A binder for this site has to satisfy mixed chemistry: a face of β-strands and flanking loops where aromatic and aliphatic side chains lie beside carboxylates, amides and an arginine. Covering the greasy parts risks burying a charge without a partner. The target was an SMI1/KNR4 family protein from Pseudomonadota, possibly a single domain of it, and the binder was a 122-residue nanobody. The structures and binding changes described here were predicted by computation, not observed in experiments.

Target sequence: MDAFQFNKEVKPLLKGYSVEYSTFANGDFGELERIELEGFNKLATVEFWSEGWIGIDIYDYAGDEQVMNILLSPEEKDLVPKAFEKFLDTLNRNS

Starting nanobody, numbered sequentially rather than by an antibody scheme: DVQLVESGGGLVQPGGSLRLSCAASGFTFRLNAMGWFRQAPGKEREFIGAINLRDGETWYAYSEKGRFTISRDNSKNTLYLQMNSLRPEDTAVYYCAASRYDTVEARPYLYWGQGTLVTVSS

Predicted structure:
């Protein structure tokens, strides 16, 4: 999974969220591509580093809590499909 | 984005004390951890200690036990490092670091300040 694949396969399954893209050079894990989604009292962030790290964070303003927070290393690629299943389930649960 | 700015460094005599500050701004409500690191000339960056921002639990590198204390203000946007009984070998650039992710294990911190220089010399 990278930012291109996210936009093609994951983002279309999400409705009602505003989406913002950012790119950052010179990170500790290489170049960072950040996708931020906001809607339904949630702020979600997906981060893709060029060295293969993937970060997912979902904050729920209504409950004042992080409902998803995970950082996957390049060696944890087998966990990525389940992480994005949880991501989708979480963002669609109250939409 | 999250920004970190350290302050409070300077010149101090051996046996003295300093308190370093780190001001966090931006999306700070999403941070899970903050910590202190240092880097002496010609050495690798060294972990000092960290605090969990939700429950206030602290942990320290074993070598720094008893001389350094990590704390935060009531707003949870400012991190402190109280350093006592300073020695010449404590001379280093001190860095504040933060992560929005769980840093349990050897996962790196993702946000870094520019550092503040501490010089311990008679």
């Amino acid at each position: 999974m990278d930012a291109f694949q996210f936009n093609k396969e994951v983002k279309p399954l999400l409705k009602g969220y505003s989406v913002e893209y950012s790119t950052f050079a010179n990170g500790d894990f290489g170049e960072l591509e950040r996708i931020e989604l906001e809607g339904f009292n949630k702020l979600a962030t997906v981060e893709f580093w060029s060295e293969g790290w993937i970060g997912i964070d979902i904050y729920d303003y209504a409950g004042d809590e992080q409902v998803m927070n995970i950082l996957l290393s390049p060696e944890e690629k087998d966990l990525v499909p389940k992480a994005f299943e949880k991501f989708l389930d979480t963002l669609n649960r109250n939409s | 984005d999250v920004q970190l700015v350290e302050s409070g460094g300077g010149l101090v005599q051996p046996g003295g004390s300093l308190r370093l500050s780190c001001a966090a701004s931006g999306f700070t409500f999403r941070l899970n951890a903050m910590g202190w690191f240092r880097q002496a000339p010609g050495k690798e960056r060294e972990f000092i200690g960290a605090i969990n921002l939700r429950d206030g639990e602290t942990w320290y590198a074993y070598s720094e036990k008893g001389r350094f204390t990590i704390s935060r203000d009531n707003s949870k946007n400012t991190l402190y490092l109280q350093m006592n009984s300073l020695r010449p070998e404590d001379t280093a650039v001190y860095y504040c670091a933060a992560s929005r992710y769980d840093t349990v294990e050897a996962r790196p911190y993702l946000y870094w300040g520019q550092g503040t220089l501490v010089t311990v010399s008679s």

In the starting model, Arg30 of CDR1 formed salt bridges with target Glu36 and Asp57. From CDR3, Arg100 and Tyr101 lay against the target's strands, while Pro108 and Leu110 covered an aromatic patch made of target Phe29, Trp49 and Trp53. This design was the first current lead, and each trial was built on, and compared with, the lead of the moment.

In trial 1, the predicted outcome of p.Phe29Trp/p.Arg30Asp/p.Tyr101Leu/p.Asp102Leu for engagement of the target was a large loss. No reliable pose emerged, leaving only the old contacts to reason from. Binder Phe29 had rested on target Tyr59 and Tyr61, and Tyr101 had hydrogen-bonded to target Glu47 while covering Gly55, Ile70 and Leu71. Removing the tyrosine ring and placing Asp30 near the target's carboxylates were both plausible costs, though neither was isolated.

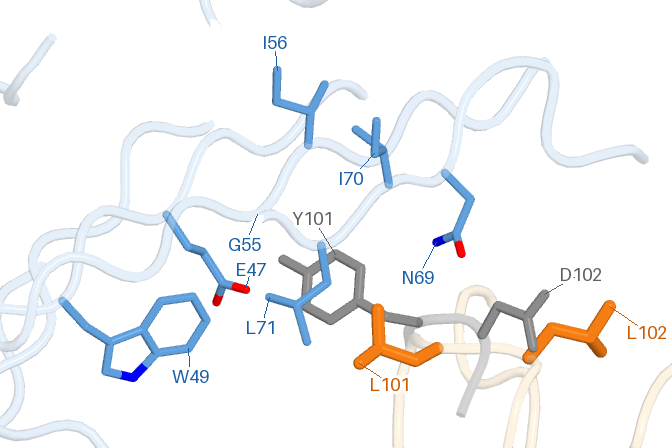
The p.Tyr101Leu/p.Asp102Leu changes are laid onto the earlier pose, with old side chains gray, new ones orange, and target residues, including Glu47, Asn69 and Leu71, blue. Here and below, any dashes link polar atoms that lie close in one sampled model; the text follows the consensus of the predictions, so the two can differ.

In simulations of the complex for trial 2, the p.Arg30Tyr/p.Tyr101Phe variant was predicted to bind less favorably than the current lead. It too could not be placed with confidence. Tyrosine lacks the charge behind the salt bridges of binder Arg30, and phenylalanine lacks the hydroxyl that presumably linked Tyr101 to target Glu47, so either change could have been responsible.

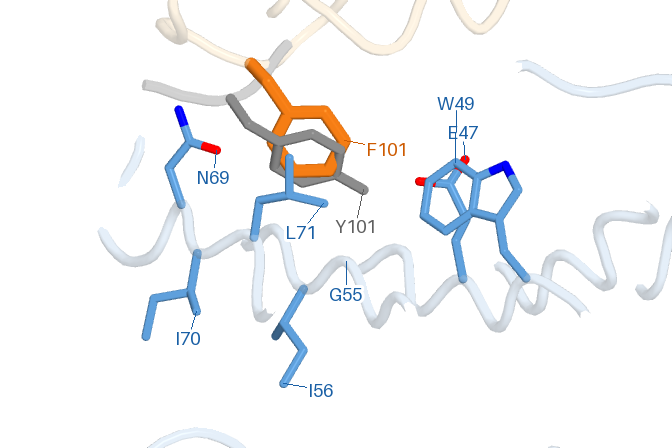
The p.Tyr101Phe change is shown near target Glu47, Gly55, Ile70 and Leu71.

With p.Phe29Tyr/p.Asp102Pro/p.Pro108Phe/p.Leu110Arg, in trial 3, the binder was predicted to grip the target about the same. In CDR3, Phe108 extended the proline's footprint to target Trp49 and Leu71, but Arg110 gave up the leucine's packing and sat near the like charge of target Arg34. Pro102 lost a backbone hydrogen bond to target Asn69, and binder Tyr29 traded target Tyr61 for Leu43. Gains and losses may have cancelled, and none of these changes was kept.

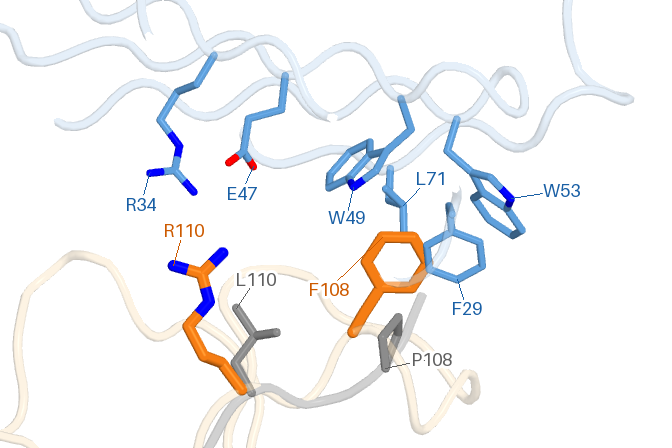
The p.Pro108Phe/p.Leu110Arg changes appear with target Phe29, Arg34, Trp49 and Trp53, the old binder laid onto the new pose.

For p.Asp102Lys, in trial 4, the computed outcome was essentially no change in engagement. The aspartate had held target Asn69 through a backbone hydrogen bond, whereas the lysine only grazed it. Tolerance of a charge reversal suggested that this CDR3 side chain contributed little. The starting design remained the current lead.

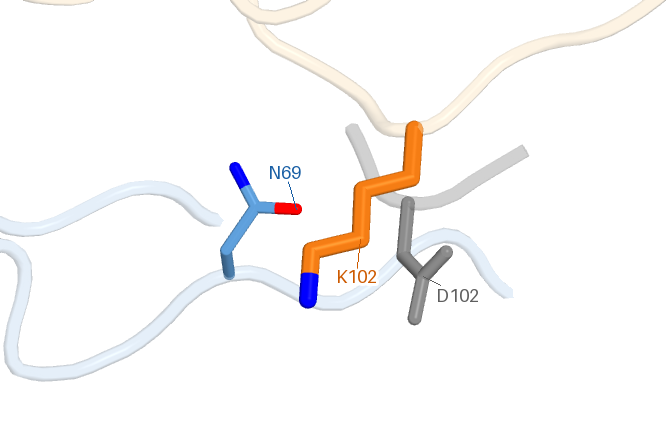
The p.Asp102Lys change is shown beside target Asn69.

Modelled in complex with the target, the p.Asn32Lys variant of trial 5 bound more favorably than the current lead, and replaced it. This CDR1 asparagine had hydrogen-bonded to target Gln66 and Asn69, and the lysine kept only the Gln66 bond, so the local contacts did not explain the gain. The benefit may have been indirect: binder Arg100 lost its hydrogen bond to target Thr45 but gained a salt bridge with Asp57, and binder Arg107 settled against target Phe29.

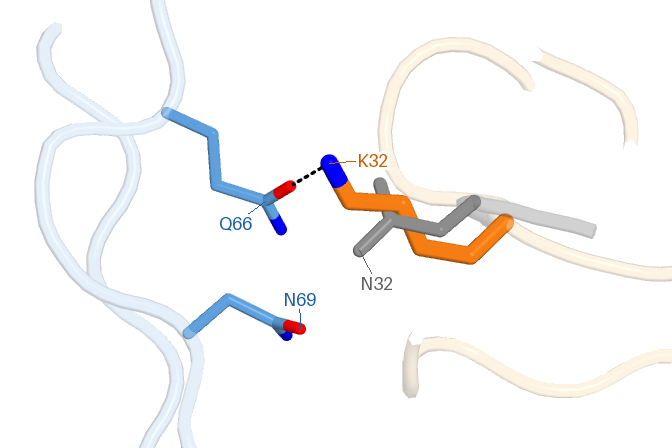
The p.Asn32Lys change is shown with target Gln66 and Asn69.

With p.Tyr101Leu/p.Tyr109Lys, in trial 6, the predicted grip was far worse, and no dependable pose was found. Binder Tyr109 had made a backbone hydrogen bond to target Asp28, which a lysine could in principle retain. Leucine at 101, however, cannot reproduce a broad, flat ring lying across the target's strands. That made it the likelier culprit, although this pair could not settle the matter.

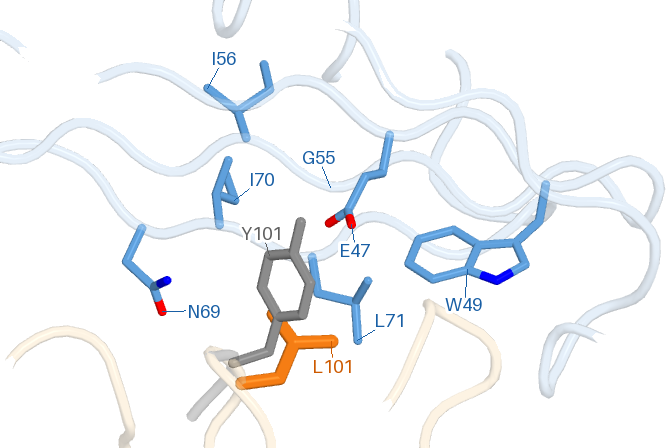
The p.Tyr101Leu change is shown among target Glu47, Gly55, Ile56, Ile70 and Leu71.

In trial 7, the predicted result of p.Lys32Leu/p.Arg107Leu was a loss of engagement. Leu32 of the binder, with no polar side-chain group, gave up the hydrogen bond to target Gln66. In CDR3, Arg107 had bonded to the backbone of target Asp28 and leaned on Asp28 and Phe29, while Leu107 found no lasting partner. Both leucines thus removed polar contacts without supplying real packing in return.

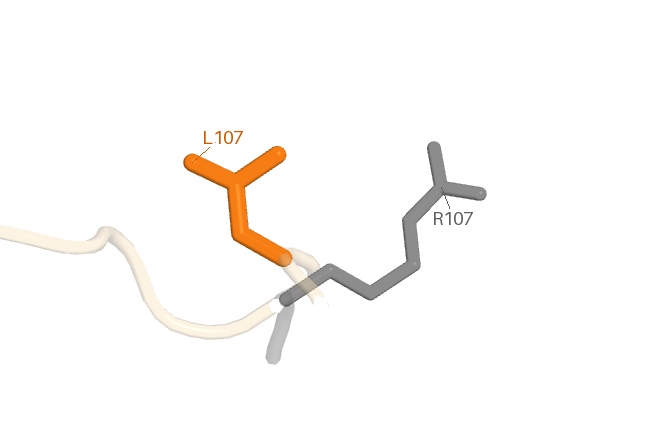
The p.Arg107Leu change is shown with the old binder laid onto the new pose and no target residue near enough to draw.

Simulations for trial 8 predicted that the p.Thr103Val/p.Ala106Glu/p.Arg107Leu/p.Leu110Glu variant would bind more favorably than the current lead, and all these CDR3 changes were carried forward. Val103 and Glu106 only brushed target Leu71 and Phe29, respectively, while Leu107 left the target's Asp28 loop and this time lay against Trp53. Glu110 preserved the packing against target Glu47 and Trp49 and added a backbone hydrogen bond to Arg34, despite bringing its charge close to Glu47. Elsewhere, binder Lys32 reached target Asn69, and framework Arg45 bonded to the backbone of target Asn26. No single change could be credited.

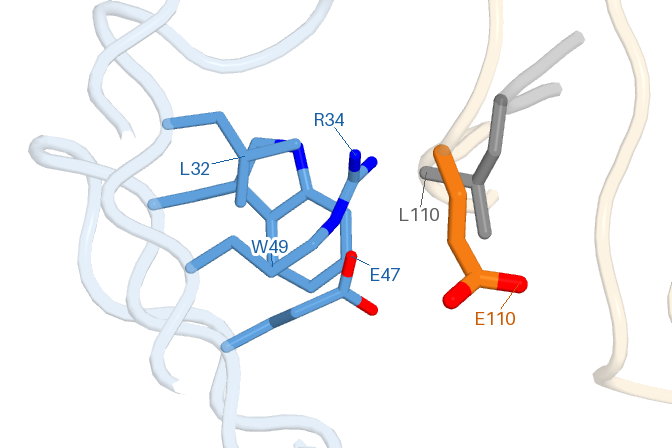
The p.Leu110Glu change is shown with target Leu32, Arg34, Glu47 and Trp49.

Carrying p.Phe29Val/p.Arg100Asn/p.Pro108Phe/p.Tyr109Trp, the binder of trial 9 was expected to grip far worse. Its placement was too uncertain to read new contacts. Binder Arg100 had paired with target Asp57 and hydrogen-bonded to Thr45, and a short, neutral asparagine could not replace that salt bridge. Shrinking binder Phe29 beside target Tyr59, or enlarging CDR3 positions 108 and 109, may also have hurt.

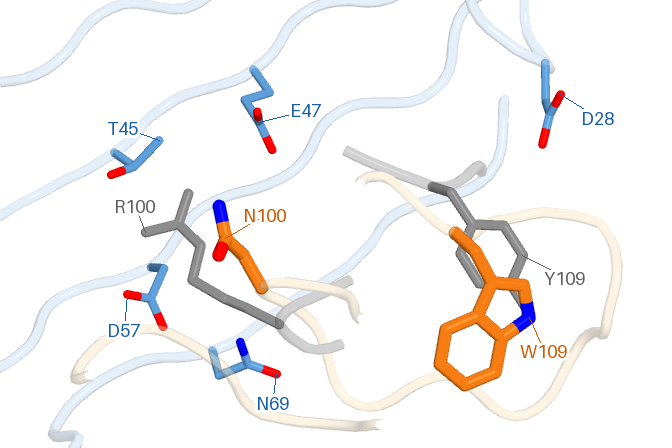
The p.Arg100Asn/p.Tyr109Trp changes are shown with target Asp28, Thr45, Asp57 and Asn69.

In trial 10, the computed outcome of p.Ala33Val/p.Leu107Arg for engagement was a large improvement, and this variant became the current lead. The contacts offered little explanation. Position 33 in CDR1 had no stable contact with the target before or after, and the restored Arg107 lay against target Trp53 as the leucine had. Framework Trp112 gained contact with target Gly27, while binder Tyr109 lost its bond to target Asp28. A cation beside an indole ring can be favorable, and valine might have braced CDR1, but both ideas were inferences and the changes were never separated.

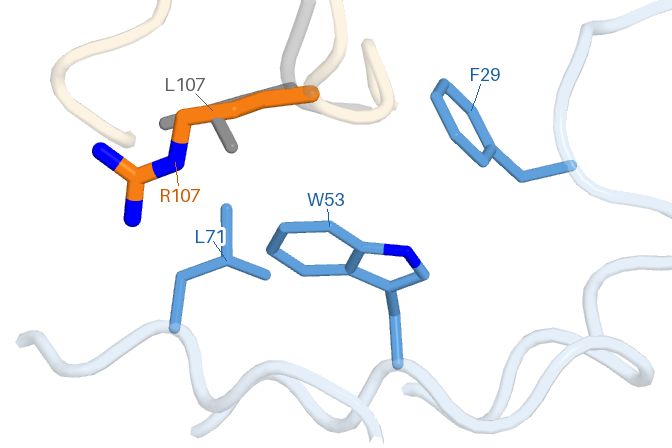
The p.Leu107Arg change is shown with target Phe29, Trp53 and Leu71.

In the simulated complex of trial 11, the p.Phe27Asn/p.Arg100Gly/p.Glu110Thr/p.Tyr111Leu variant was computed to bind far less favorably than the current lead. The pose shifted, and the binder lost the aromatic packing of Phe27 on target Tyr61 and of Tyr111 on target Arg34. Gly100 kept the backbone bond to target Asn69 but had no side chain to offer Thr45 or Asp57. Thr110 rested on target Phe29 and Trp49, apparently too little compensation.

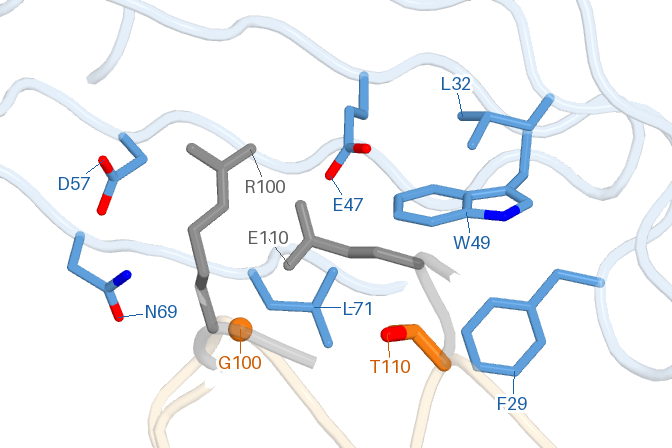
The p.Arg100Gly/p.Glu110Thr changes are shown with target Phe29, Trp49, Asp57 and Asn69.

With p.Tyr109Phe/p.Tyr111Asn, in trial 12, the modelled grip was far worse. Binder position 109 only skimmed target Trp49 with either ring, but Asn111 lost most of the tyrosine's contact with target Arg34. Binder Arg100 also switched its salt bridge from target Asp57 to Glu47. An aromatic face suits an arginine's flat guanidinium group, so position 111 was the more plausible, though unproven, source of the loss.

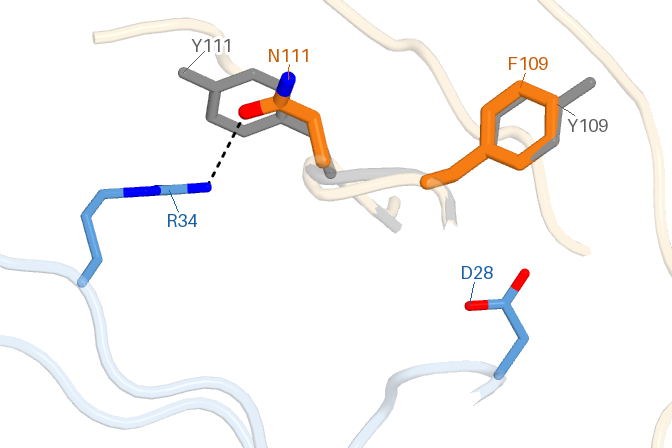
The p.Tyr109Phe/p.Tyr111Asn changes are shown with target Asp28 and Arg34.

In trial 13, the predicted outcome of p.Tyr101Leu alone was a large loss of engagement, with no trustworthy pose. In the current lead, this tyrosine spanned target Gly55 to Asp57 and Asn69 to Leu71, and hydrogen-bonded to the backbone of Ile56. Here the change was isolated, and hydrophobicity by itself was evidently insufficient. The site seemed to need the ring's shape and reach, perhaps with its hydroxyl.

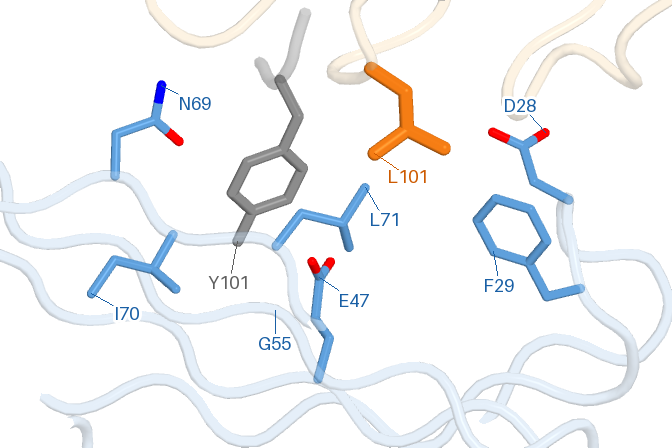
The p.Tyr101Leu change is shown with target Gly55, Asn69, Ile70 and Leu71.

Simulated with the target, the p.Lys32Gln/p.Pro108Phe variant of trial 14 was expected to bind far less favorably than the current lead. Binder Gln32 kept the hydrogen bond to target Gln66 but merely rested against Asn69. Phe108 still covered target Trp49, Trp53 and Leu71, yet lost the proline's contact with target Phe29. These modest differences hardly explained so large a drop, and since Phe108 had been tolerated in trial 3, any cost it carried probably depended on its surroundings.

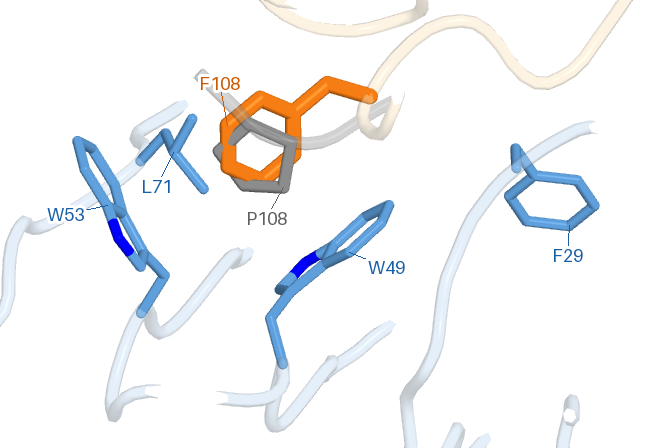
The p.Pro108Phe change is shown with target Phe29, Trp49, Trp53 and Leu71.

With p.Phe29Tyr/p.Lys32Asn/p.Val103Thr/p.Pro108Phe, in trial 15, the binder was predicted to grip far worse. In an altered pose, binder Tyr29 hydrogen-bonded to target Tyr61, and Arg107 and Glu110 gained salt bridges with target Glu51 and Arg34, respectively. Asn32 still bonded to target Gln66 and Asn69. However, Phe108 again missed target Phe29, and framework Arg45 let go of target Asn26. Attractive new polar contacts were thus a poor guide to the whole interface.

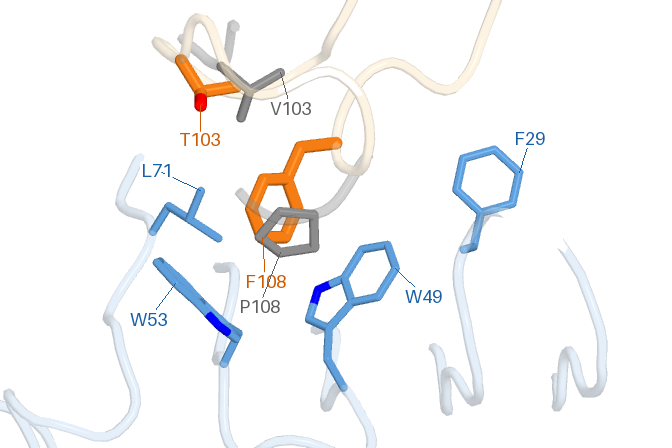
The p.Val103Thr/p.Pro108Phe changes are shown with target Phe29, Trp49, Trp53 and Leu71.

In trial 16, the computed effect of p.Glu110Ala on engagement was a loss. Alanine retained the backbone hydrogen bond to target Arg34 but no longer reached Glu47 or Trp49, and binder Arg100 again moved from target Asp57 to Glu47. Relieving an apparent charge repulsion therefore did not pay. The glutamate may have contributed through packing, and perhaps by steering Arg100 toward target Asp57.

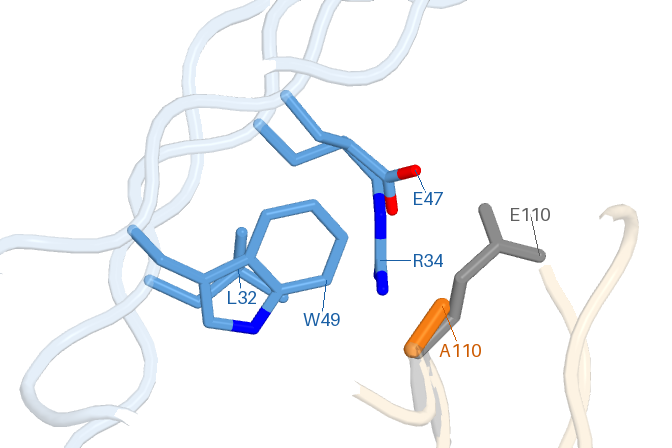
The p.Glu110Ala change is shown with target Leu32, Arg34, Glu47 and Trp49.

In simulations for trial 17, the p.Leu31Ile/p.Lys32Asn/p.Val103Thr/p.Glu110Gln variant was predicted to bind far less favorably than the current lead. Binder Ile31 and Thr103 made no persistent contact, and Asn32 held target Gln66 but not Asn69. Gln110 stayed on target Trp49 while losing Arg34 and Glu47, and the bridge from binder Arg100 to target Asp57 broke. This was consistent with roles for Lys32 and Glu110, without apportioning the loss.

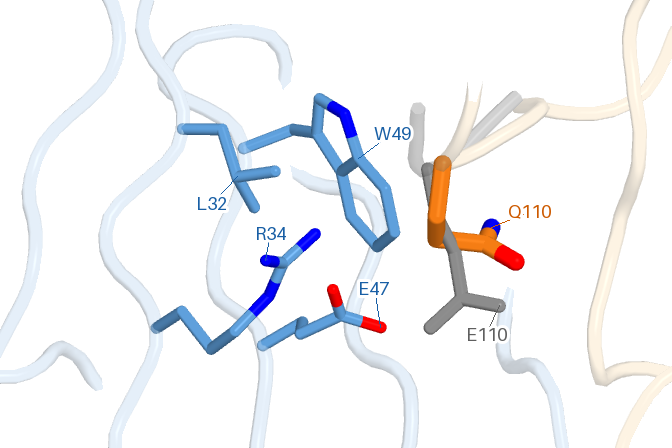
The p.Glu110Gln change is shown with target Leu32, Arg34, Glu47 and Trp49.

The best design overall was that of trial 10, predicted to bind far better than the start and with a confidently modelled interface. It carried p.Asn32Lys/p.Ala33Val/p.Thr103Val/p.Ala106Glu/p.Leu110Glu, position 107 having returned to arginine.

Final sequence: DVQLVESGGGLVQPGGSLRLSCAASGFTFRLKVMGWFRQAPGKEREFIGAINLRDGETWYAYSEKGRFTISRDNSKNTLYLQMNSLRPEDTAVYYCAASRYDVVEERPYEYWGQGTLVTVSS

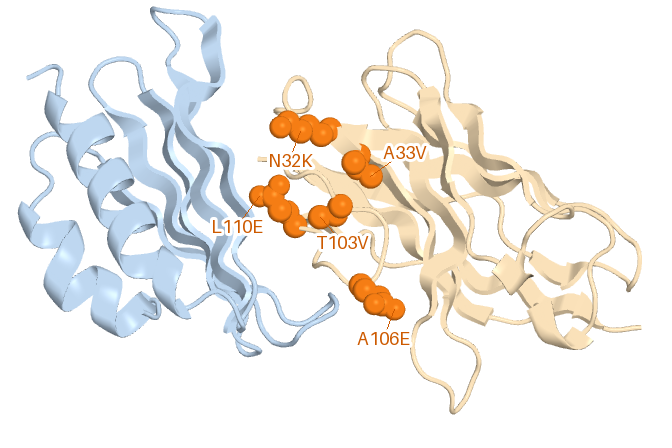
The whole final complex is shown with the target pale blue, the binder pale orange, and side chains that differ from the start as orange spheres.

Taken together, the predictions favored an interface carried by CDR3. The clearest requirement was Tyr101, lying across the target's strands. Single changes also supported lysine over asparagine at binder position 32, facing target Gln66 and Asn69, and glutamate over alanine at 110, against target Trp49. Evidence from combined changes pointed to arginines at 30 and 100 for target Asp57, an aromatic ring at 111 for target Arg34, and Pro108 on the aromatic patch, with Val33 and Arg107 favored as a pair. The things to avoid, in these models, were leucine at 101, trimming the side chain at 110, stripping positive charge from 30, 32 or 100, and exchanging the rings that contact the target for smaller side chains.